How does a binder grip a surface that offers few large greasy side chains? At this site on a DUF1330 domain-containing protein from Pseudomonadota, helices, loops and strands present mostly small or polar residues and exposed backbone. A partner has to fit that shallow relief while satisfying the polar groups it covers.

Here is the target: MADLPNTNNEEIEKFKIIAQSDNDRPVLMLNLNRYRPEAEYPKGKLYKEYMTVLDQLLSEVGGEIKWRTKVHGTLVGSQNIHEAIGIWYPSHRAFLNLMSAPSSERNMLLRKEAVAHADLHRCEAD

And here is our starting nanobody: EVQLVESGGGLVQAGGSLRLSCVASGIILSGNQMAWYRQPPGNERDWVATIIRGYTNYADSVKGRFTVSRDNAKNTLYLQMNSLEPEDTATYYCWDFESKIWGQGTLVTVSS

Backbone model:
């Protein structure tokens, strides 16, 4: 969390409060990613290695990619995004535990090498 | 200080069962995400199972055979391993996501 650029402290604190509550329900996290040229998205070795470690990390925390799709273009807006990924977590605490999982260090190293820009949105699980 | 201590490993015949325990001290496990990992001889550590409150998730290789659970009163995480196969031979570790520590491990050897 604190390692990510352009963090929104109010939303992060809200997330932590939910994660510590008795009402910590499932959450969908919407990831809007732009990849560095070195990743060679969607078929490059670096991109594929990052996704493999991400899948492993998600299994460790109980998360699951529910869908992902290539962004071919933006009809309205100015973002330059390559991929949108909907990742489901059984709880907000599970999402926060991404930073605590054994695979976290390797995932973060690969992410730093592969991802140029990311937006991360807290969404309704359904 | 937070400590995790695994026990219950040993030598067992293929098809047999074992129950592993991970006892925590210095932290209350209720509601914490916990996981079991295993390290086969000469190989990397592999994820086995995760428990988050009432939610559980399992590696495909153990699904249907292993069950993770916890006893909050005893501050203990369990791994019930049934229908054991020789490829289940490994040192088994528990992991606490809150404290980010490993236990010492407990060796499971499954003979054919």
């Amino acid at each position: 969390m604190a390692d990510l650029p352009n963090t929104n402290n109010e939303e992060i604190e809200k997330f932590k409060i939910i994660a510590q509550s008795d009402n910590d329900r499932p959450v969908l996290m919407l990831n809007l990613n732009r990849y560095r040229p070195e990743a060679e998205y969607p078929k490059g070795k670096l991109y594929k290695e990052y996704m493999t470690v991400l899948d492993q990390l998600l299994s460790e925390v109980g998360g699951e990619i529910k869908w992902r799709t290539k962004v071919h273009g933006t009809l309205v807006g100015s973002q330059n995004i390559h991929e949108a990924i909907g990742i489901w977590y059984p709880s907000h605490r599970a999402f926060l535990n991404l930073m605590s999982a054994p695979s976290s260090e390797r995932n973060m190293l690969l992410r730093k090498e592969a991802v140029a820009h990311a937006d991360l949105h807290r969404c309704e699980a359904d | 200080e937070v400590q995790l201590v695994e026990s219950g490993g040993g030598l067992v015949q293929a098809g047999g069962s074992l129950r592993l325990s991970c006892v925590a001290s210095g932290i209350i496990l209720s509601g914490n995400q916990m996981a079991w990992y295993r390290q086969p001889p000469g190989n990397e550590r592999d994820w086995v199972a995760t428990i988050i409150r009432g939610y559980t998730n399992y590696a495909d290789s153990v699904k249907g055979r292993f069950t993770v659970s916890r006893d909050n009163a005893k501050n203990t995480l369990y791994l019930q391993m049934n229908s054991l196969e020789p490829e289940d031979t490994a040192t088994y570790y528990c992991w606490d996501f809150e404290s980010k520590i490993w236990g010492q491990g407990t060796l499971v050897t499954v003979s054919s």

Both chains are numbered sequentially, without an antibody numbering scheme. Every structure and binding change we discuss is a model's prediction, and none is measured.

We begin in the binder's CDR1 with p.Gln33His, and the predicted binding verdict is neutral. Glutamine hydrogen-bonds to the target's Asn97 and to the backbone of Glu60 and Val61. Histidine keeps the Asn97 and Glu60 bonds and still rests on Val61, so it seems a fair polar substitute. We keep glutamine.

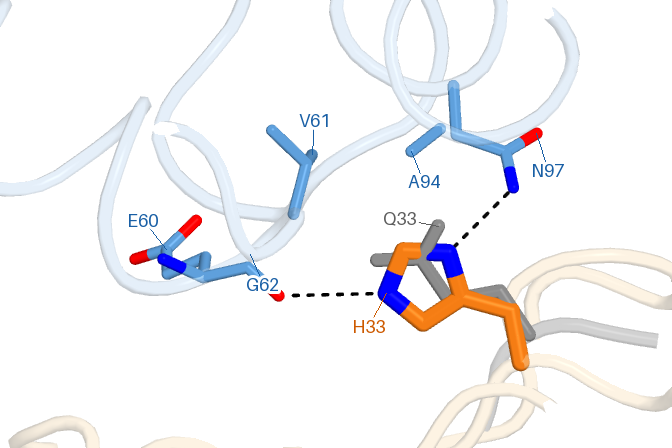
Here is p.Gln33His, old side chain gray and new orange, with the target's Glu60, Val61 and Asn97 in blue. These views use one predicted model apiece and draw its polar contacts as dashes; some don't hold up in repeat predictions, and the text doesn't count them.

The next mutant pairs p.Asn57Ile in CDR2 with p.Phe97Tyr in CDR3, and is predicted to bind far less tightly. The model cannot place it reliably. Isoleucine cannot reproduce asparagine's hydrogen bond to the target's Ser59 backbone, and tyrosine adds a hydroxyl to a ring nestled against the target's Val61 and Ala101. Either could be responsible.

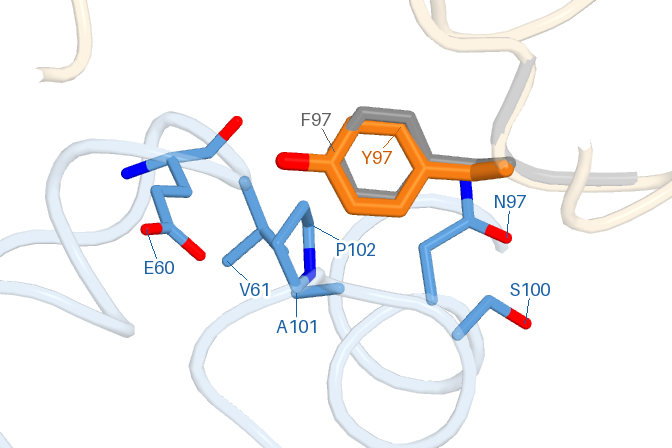
The p.Phe97Tyr replacement is laid onto the earlier pose, beside target Val61, Asn97 and Ala101.

Introducing p.Thr50Asn into CDR2 sharply lowers predicted affinity, leaving no dependable binding geometry. Threonine lies against the target's Glu60 and hydrogen-bonds to its backbone. Asparagine is polar too, but its amide reaches farther, so the precise placement of that hydroxyl may matter.

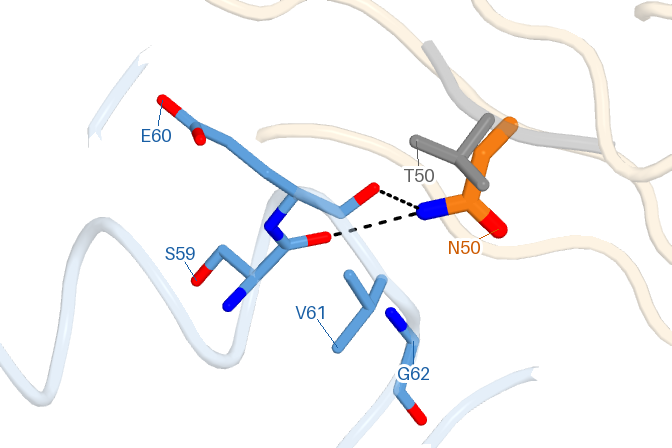
This is p.Thr50Asn near target Ser59, Glu60 and Val61.

Looking at p.Ile52Leu, also in CDR2, the computed verdict is favorable. Isoleucine only grazes the target, whereas leucine settles against Ala94 on a target helix. Moving the branch one carbon outward probably improves the fit. This becomes the best design so far, and we build on it.

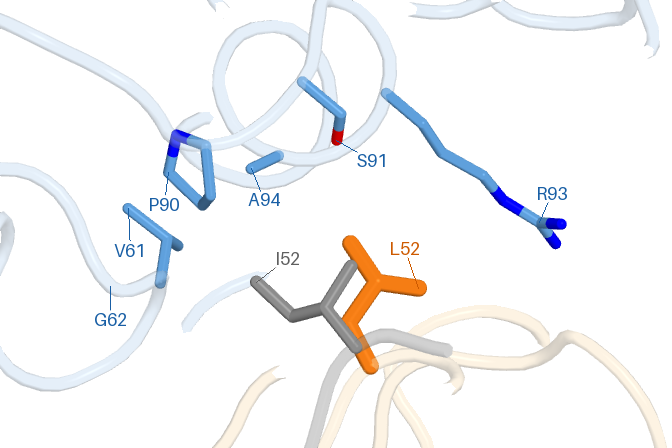
We see p.Ile52Leu among target Pro90, Arg93 and Ala94.

With p.Tyr55Gly in CDR2, the modelled complex binds less tightly. Tyrosine covers the target's Gly62, Trp88 and Pro90 and hydrogen-bonds to the Gly62 backbone. Glycine makes no lasting contact, and the binder's Leu52 also loses Ala94, suggesting that the ring helps seat its neighbors. Tyrosine stays.

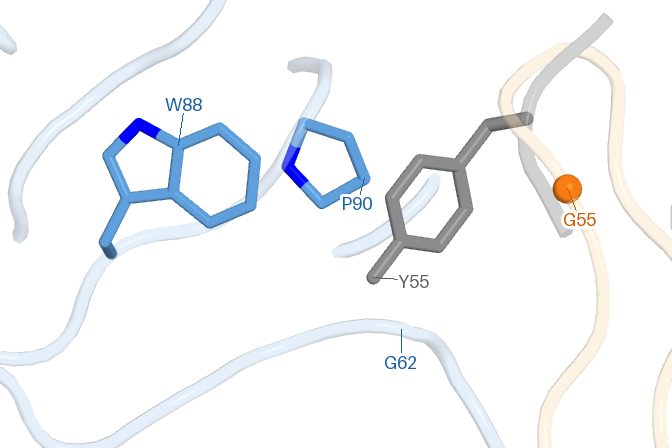
This view shows p.Tyr55Gly opposite target Gly62, Trp88 and Pro90.

Introducing p.Gly54Asp and p.Tyr55Phe together into CDR2 raises predicted affinity. Position 54 has no stable contact before or after. Phenylalanine keeps the ring on the target's Gly62 and Pro90, giving up the hydrogen bond and, in this model, the Trp88 contact. The contacts do not explain the gain, and we cannot credit either replacement alone. Both go forward.

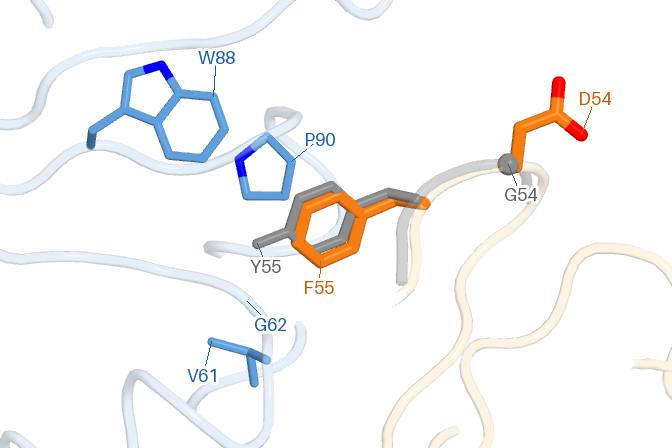
Here are p.Gly54Asp and p.Tyr55Phe, with target Gly62, Trp88 and Pro90.

For p.Met34Asn in CDR1 combined with p.Phe55Arg, the predicted verdict is unfavorable. Arginine reaches the target's Trp88 and Pro90 but leaves Gly62, and the binder's Leu52 loses Ala94. Neither residue at position 34 steadily touches the target, though that replacement could disturb the nanobody's own core. We cannot separate the effects, and keep neither change.

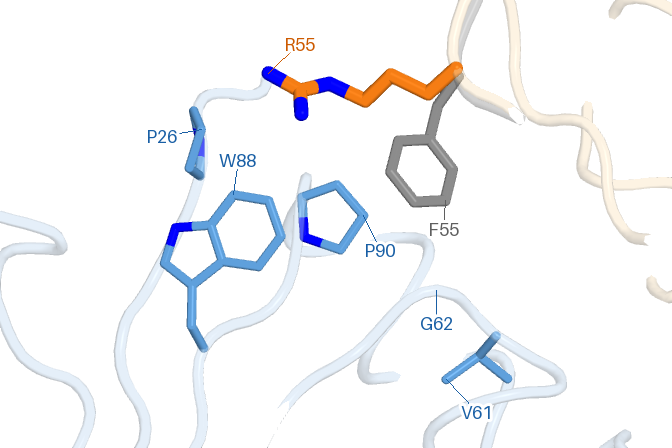
The p.Phe55Arg replacement appears with target Gly62, Trp88 and Pro90.

The CDR1 mutant p.Gly31Ser is expected to bind about as tightly as the best design so far. Both residues hydrogen-bond to the target's Arg93 through their own backbone, so the added side chain appears to offer little. We retain glycine.

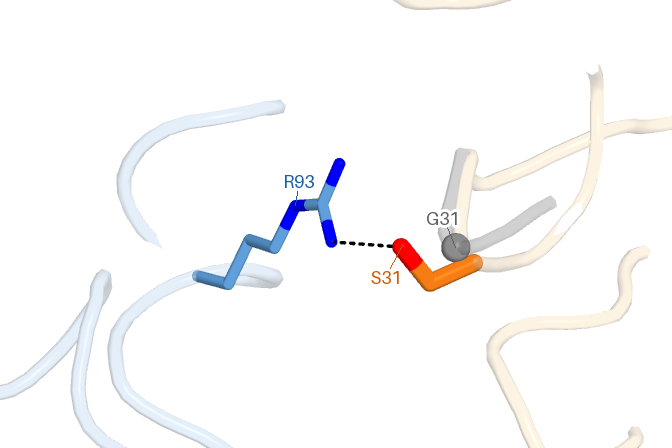
This is p.Gly31Ser beside target Arg93.

Introducing p.Phe55Trp with p.Phe97Ile greatly lowers predicted affinity, and no convincing complex emerges. One replacement enlarges the ring over the target's Gly62 and Pro90. The other removes the ring lying across its Val61, Asn97, Ser100 and Ala101. Crowding and lost coverage are both plausible.

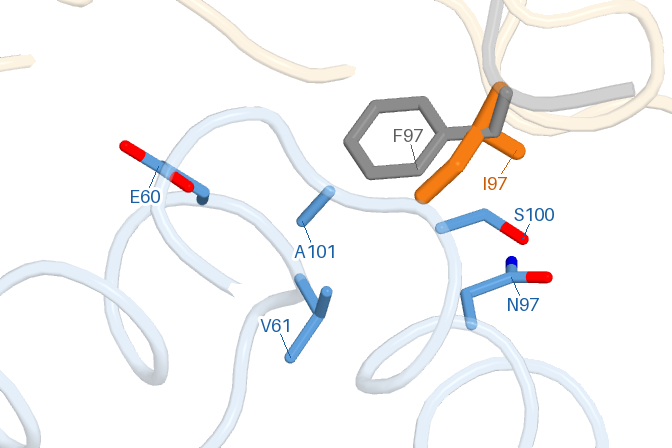
We see p.Phe97Ile facing target Val61, Asn97, Ser100 and Ala101.

For p.Phe97Lys alone, the computed verdict is strongly unfavorable, with the pose left uncertain. A flat hydrophobic ring becomes a flexible, charged chain. Lysine presumably covers the target's Val61 and Ala101 poorly, and burying its charge would be costly.

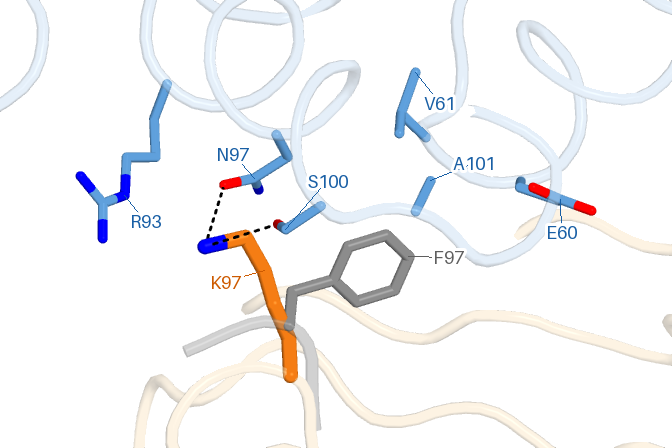
Here p.Phe97Lys is shown with target Val61, Arg93 and Ala101.

The mutant carrying p.Gln33Asn and p.Thr50Gly is predicted to bind far more weakly and has no trustworthy pose. Shortening glutamine may pull its amide away from the target's Val61 and Asn97, while glycine removes the hydroxyl serving the Glu60 backbone. We cannot apportion the loss.

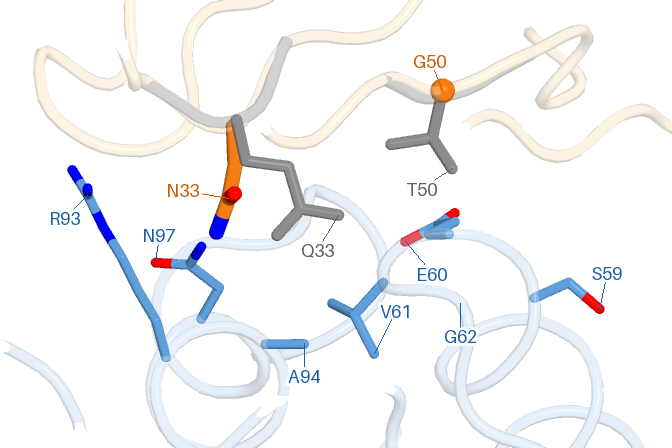
The p.Gln33Asn and p.Thr50Gly replacements are laid onto the earlier pose, near target Glu60, Val61 and Asn97.

Introducing p.Gln33Arg with p.Phe55Tyr cuts predicted affinity steeply, and the docking becomes unreliable. Earlier designs accommodate tyrosine at 55, so suspicion falls on arginine, long and charged where glutamine fits between the target's Val61 and Asn97. Still, arginine is not tested alone.

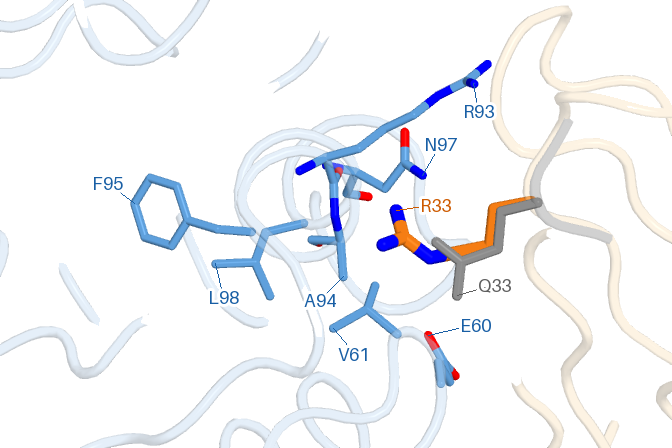
This is p.Gln33Arg laid onto the earlier pose, among target Val61, Arg93 and Asn97.

Looking at p.Asn57Lys, the predicted verdict is favorable. Asparagine hydrogen-bonds to the target's Ser59 backbone. Lysine instead lies along Gly62 and bonds to the backbone of Gly63. Glycines leave the main chain accessible, which probably suits a long side chain with a donor at its tip. This is now the best design so far.

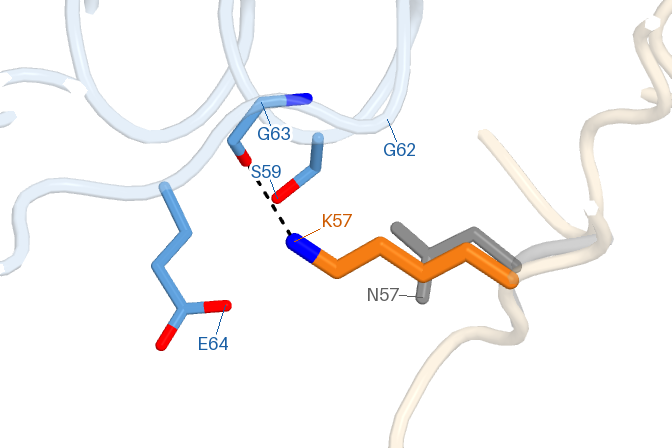
We see p.Asn57Lys alongside target Ser59, Gly62 and Gly63.

The p.Gln33Leu complex is modelled as binding less tightly. Leucine touches the target's Val61 and Asn97 but cannot make glutamine's hydrogen bonds to them. The binder's Leu52 also shifts from Arg93 and Ala94 toward Pro90. New contacts elsewhere apparently fail to compensate, so glutamine stays.

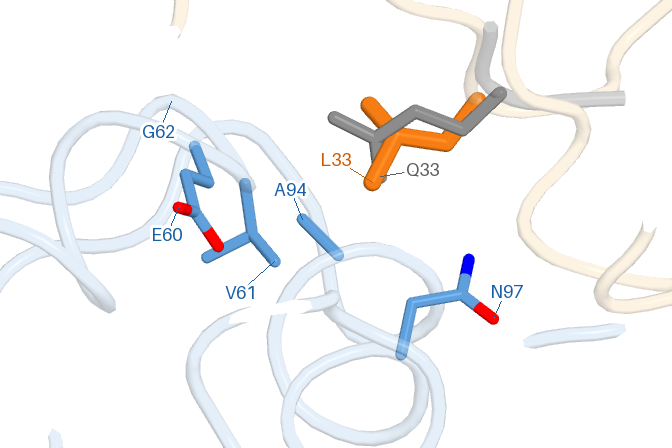
Here is p.Gln33Leu between target Val61 and Asn97.

Introducing p.Gln33Leu together with p.Lys57Tyr lowers predicted affinity drastically, and the model finds no secure arrangement. Leucine alone costs less, so tyrosine seems to add damage in this setting, perhaps because its stiff ring cannot follow lysine's path to the target's Gly63.

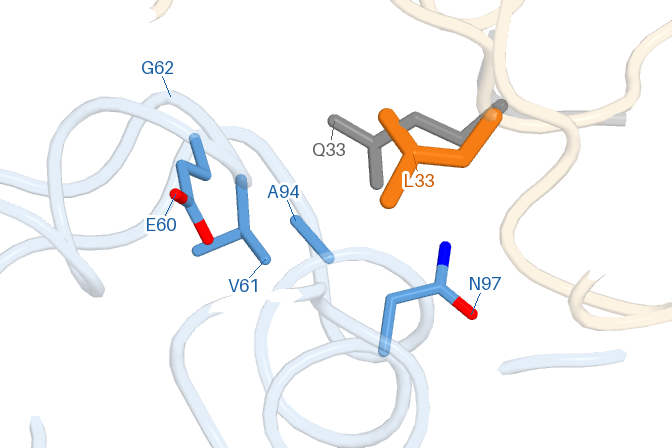
The p.Gln33Leu replacement is laid onto the earlier pose, near target Val61 and Asn97.

For p.Phe97Thr, the computed verdict is heavily unfavorable, without a credible pose. Threonine is probably too small to span the target's Val61, Asn97, Ser100 and Ala101. Taken with lysine, this suggests that the patch needs a broad nonpolar face.

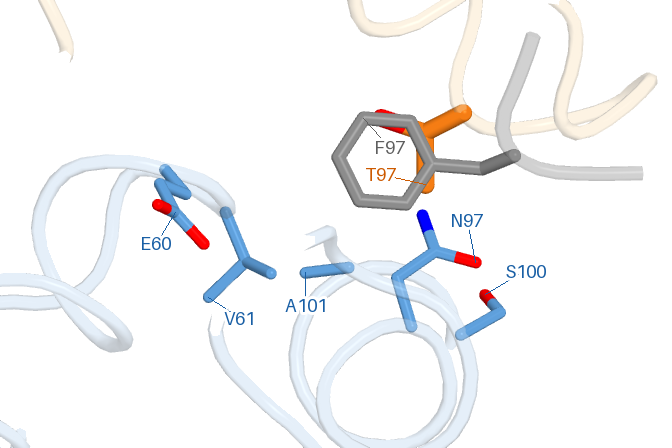
This view shows p.Phe97Thr opposite target Val61, Asn97, Ser100 and Ala101.

Revisiting p.Gly31Ser, now with Lys57 present, we get a complex expected to bind about as tightly as the best design so far. Glycine's backbone bond to the target's Arg93 fades to a glancing contact with serine, suggesting that this bond contributes little. Glycine remains.

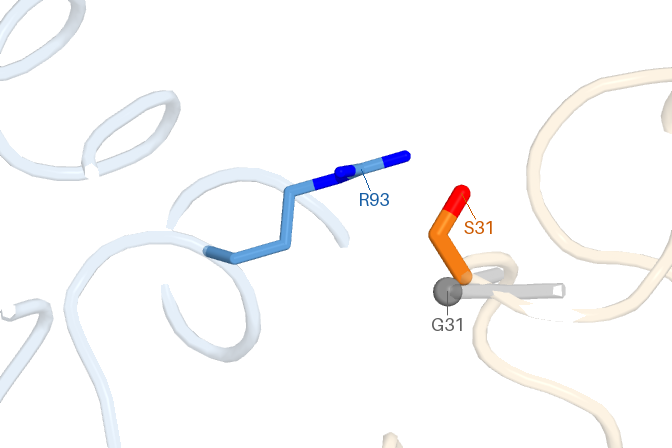
Here p.Gly31Ser is drawn with target Arg93.

Introducing p.Lys57Thr lowers predicted affinity. Threonine merely brushes the target's Ser59 and Gly62, and the bond to the Gly63 backbone disappears. It can donate a hydrogen bond, but seems to lack the reach, so we keep lysine.

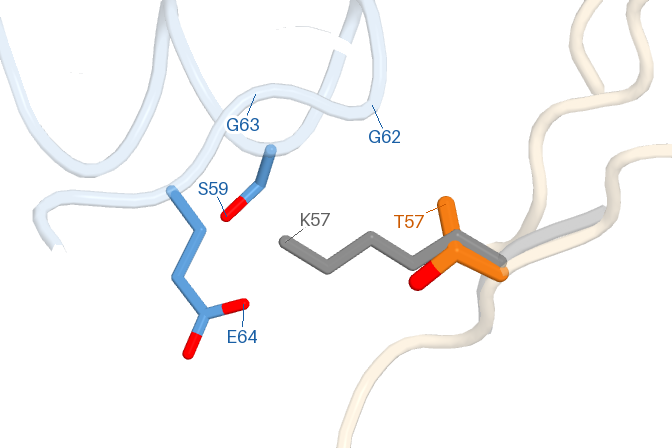
We see p.Lys57Thr near target Ser59, Gly62 and Gly63.

Our best design overall therefore carries p.Ile52Leu, p.Gly54Asp, p.Tyr55Phe and p.Asn57Lys. It is predicted to bind far better than the starting nanobody, with a confidently modelled interface.

Its sequence is: EVQLVESGGGLVQAGGSLRLSCVASGIILSGNQMAWYRQPPGNERDWVATILRDFTKYADSVKGRFTVSRDNAKNTLYLQMNSLEPEDTATYYCWDFESKIWGQGTLVTVSS

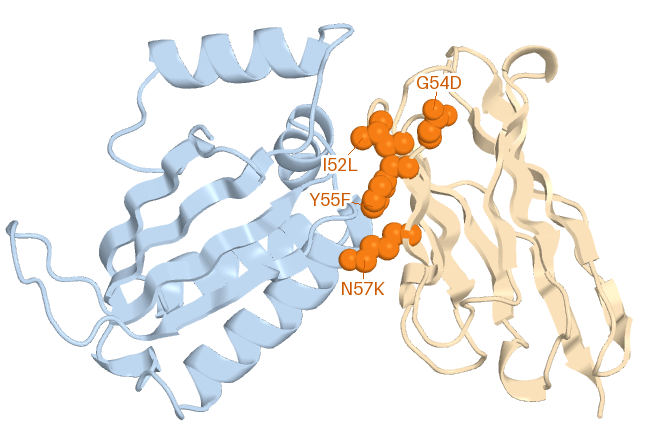
The whole final complex shows the target in pale blue, the binder in pale orange and the changed side chains as orange spheres.

So what does this target want? The predictions favor phenylalanine at binder position 97, spread across the target's Val61, Asn97, Ser100 and Ala101. They favor well-placed polar groups nearby: threonine at 50 for the target's Glu60 backbone, and glutamine or histidine at 33 for its Asn97 and the neighboring backbone.

Along CDR2, they favor leucine at 52 against the target's Ala94, a ring at 55 over Gly62, Trp88 and Pro90, and a long, flexible donor at 57 reaching Gly63. Phenylalanine at 55 is preferred only as tested, alongside aspartate at 54. Position 31 accepts glycine or serine. The binder's Tyr37, Trp47, Trp95 and Trp102 complete the cover over the target's Ser59, Glu60 and Pro102, though none is varied here.

The predictions argue against a small or charged side chain at 97, asparagine at 50, leucine at 33, stripping the ring from 55, and shortening 57. On this surface, they reward side chains that lie closely against small residues and have the right length to hydrogen-bond with exposed backbone.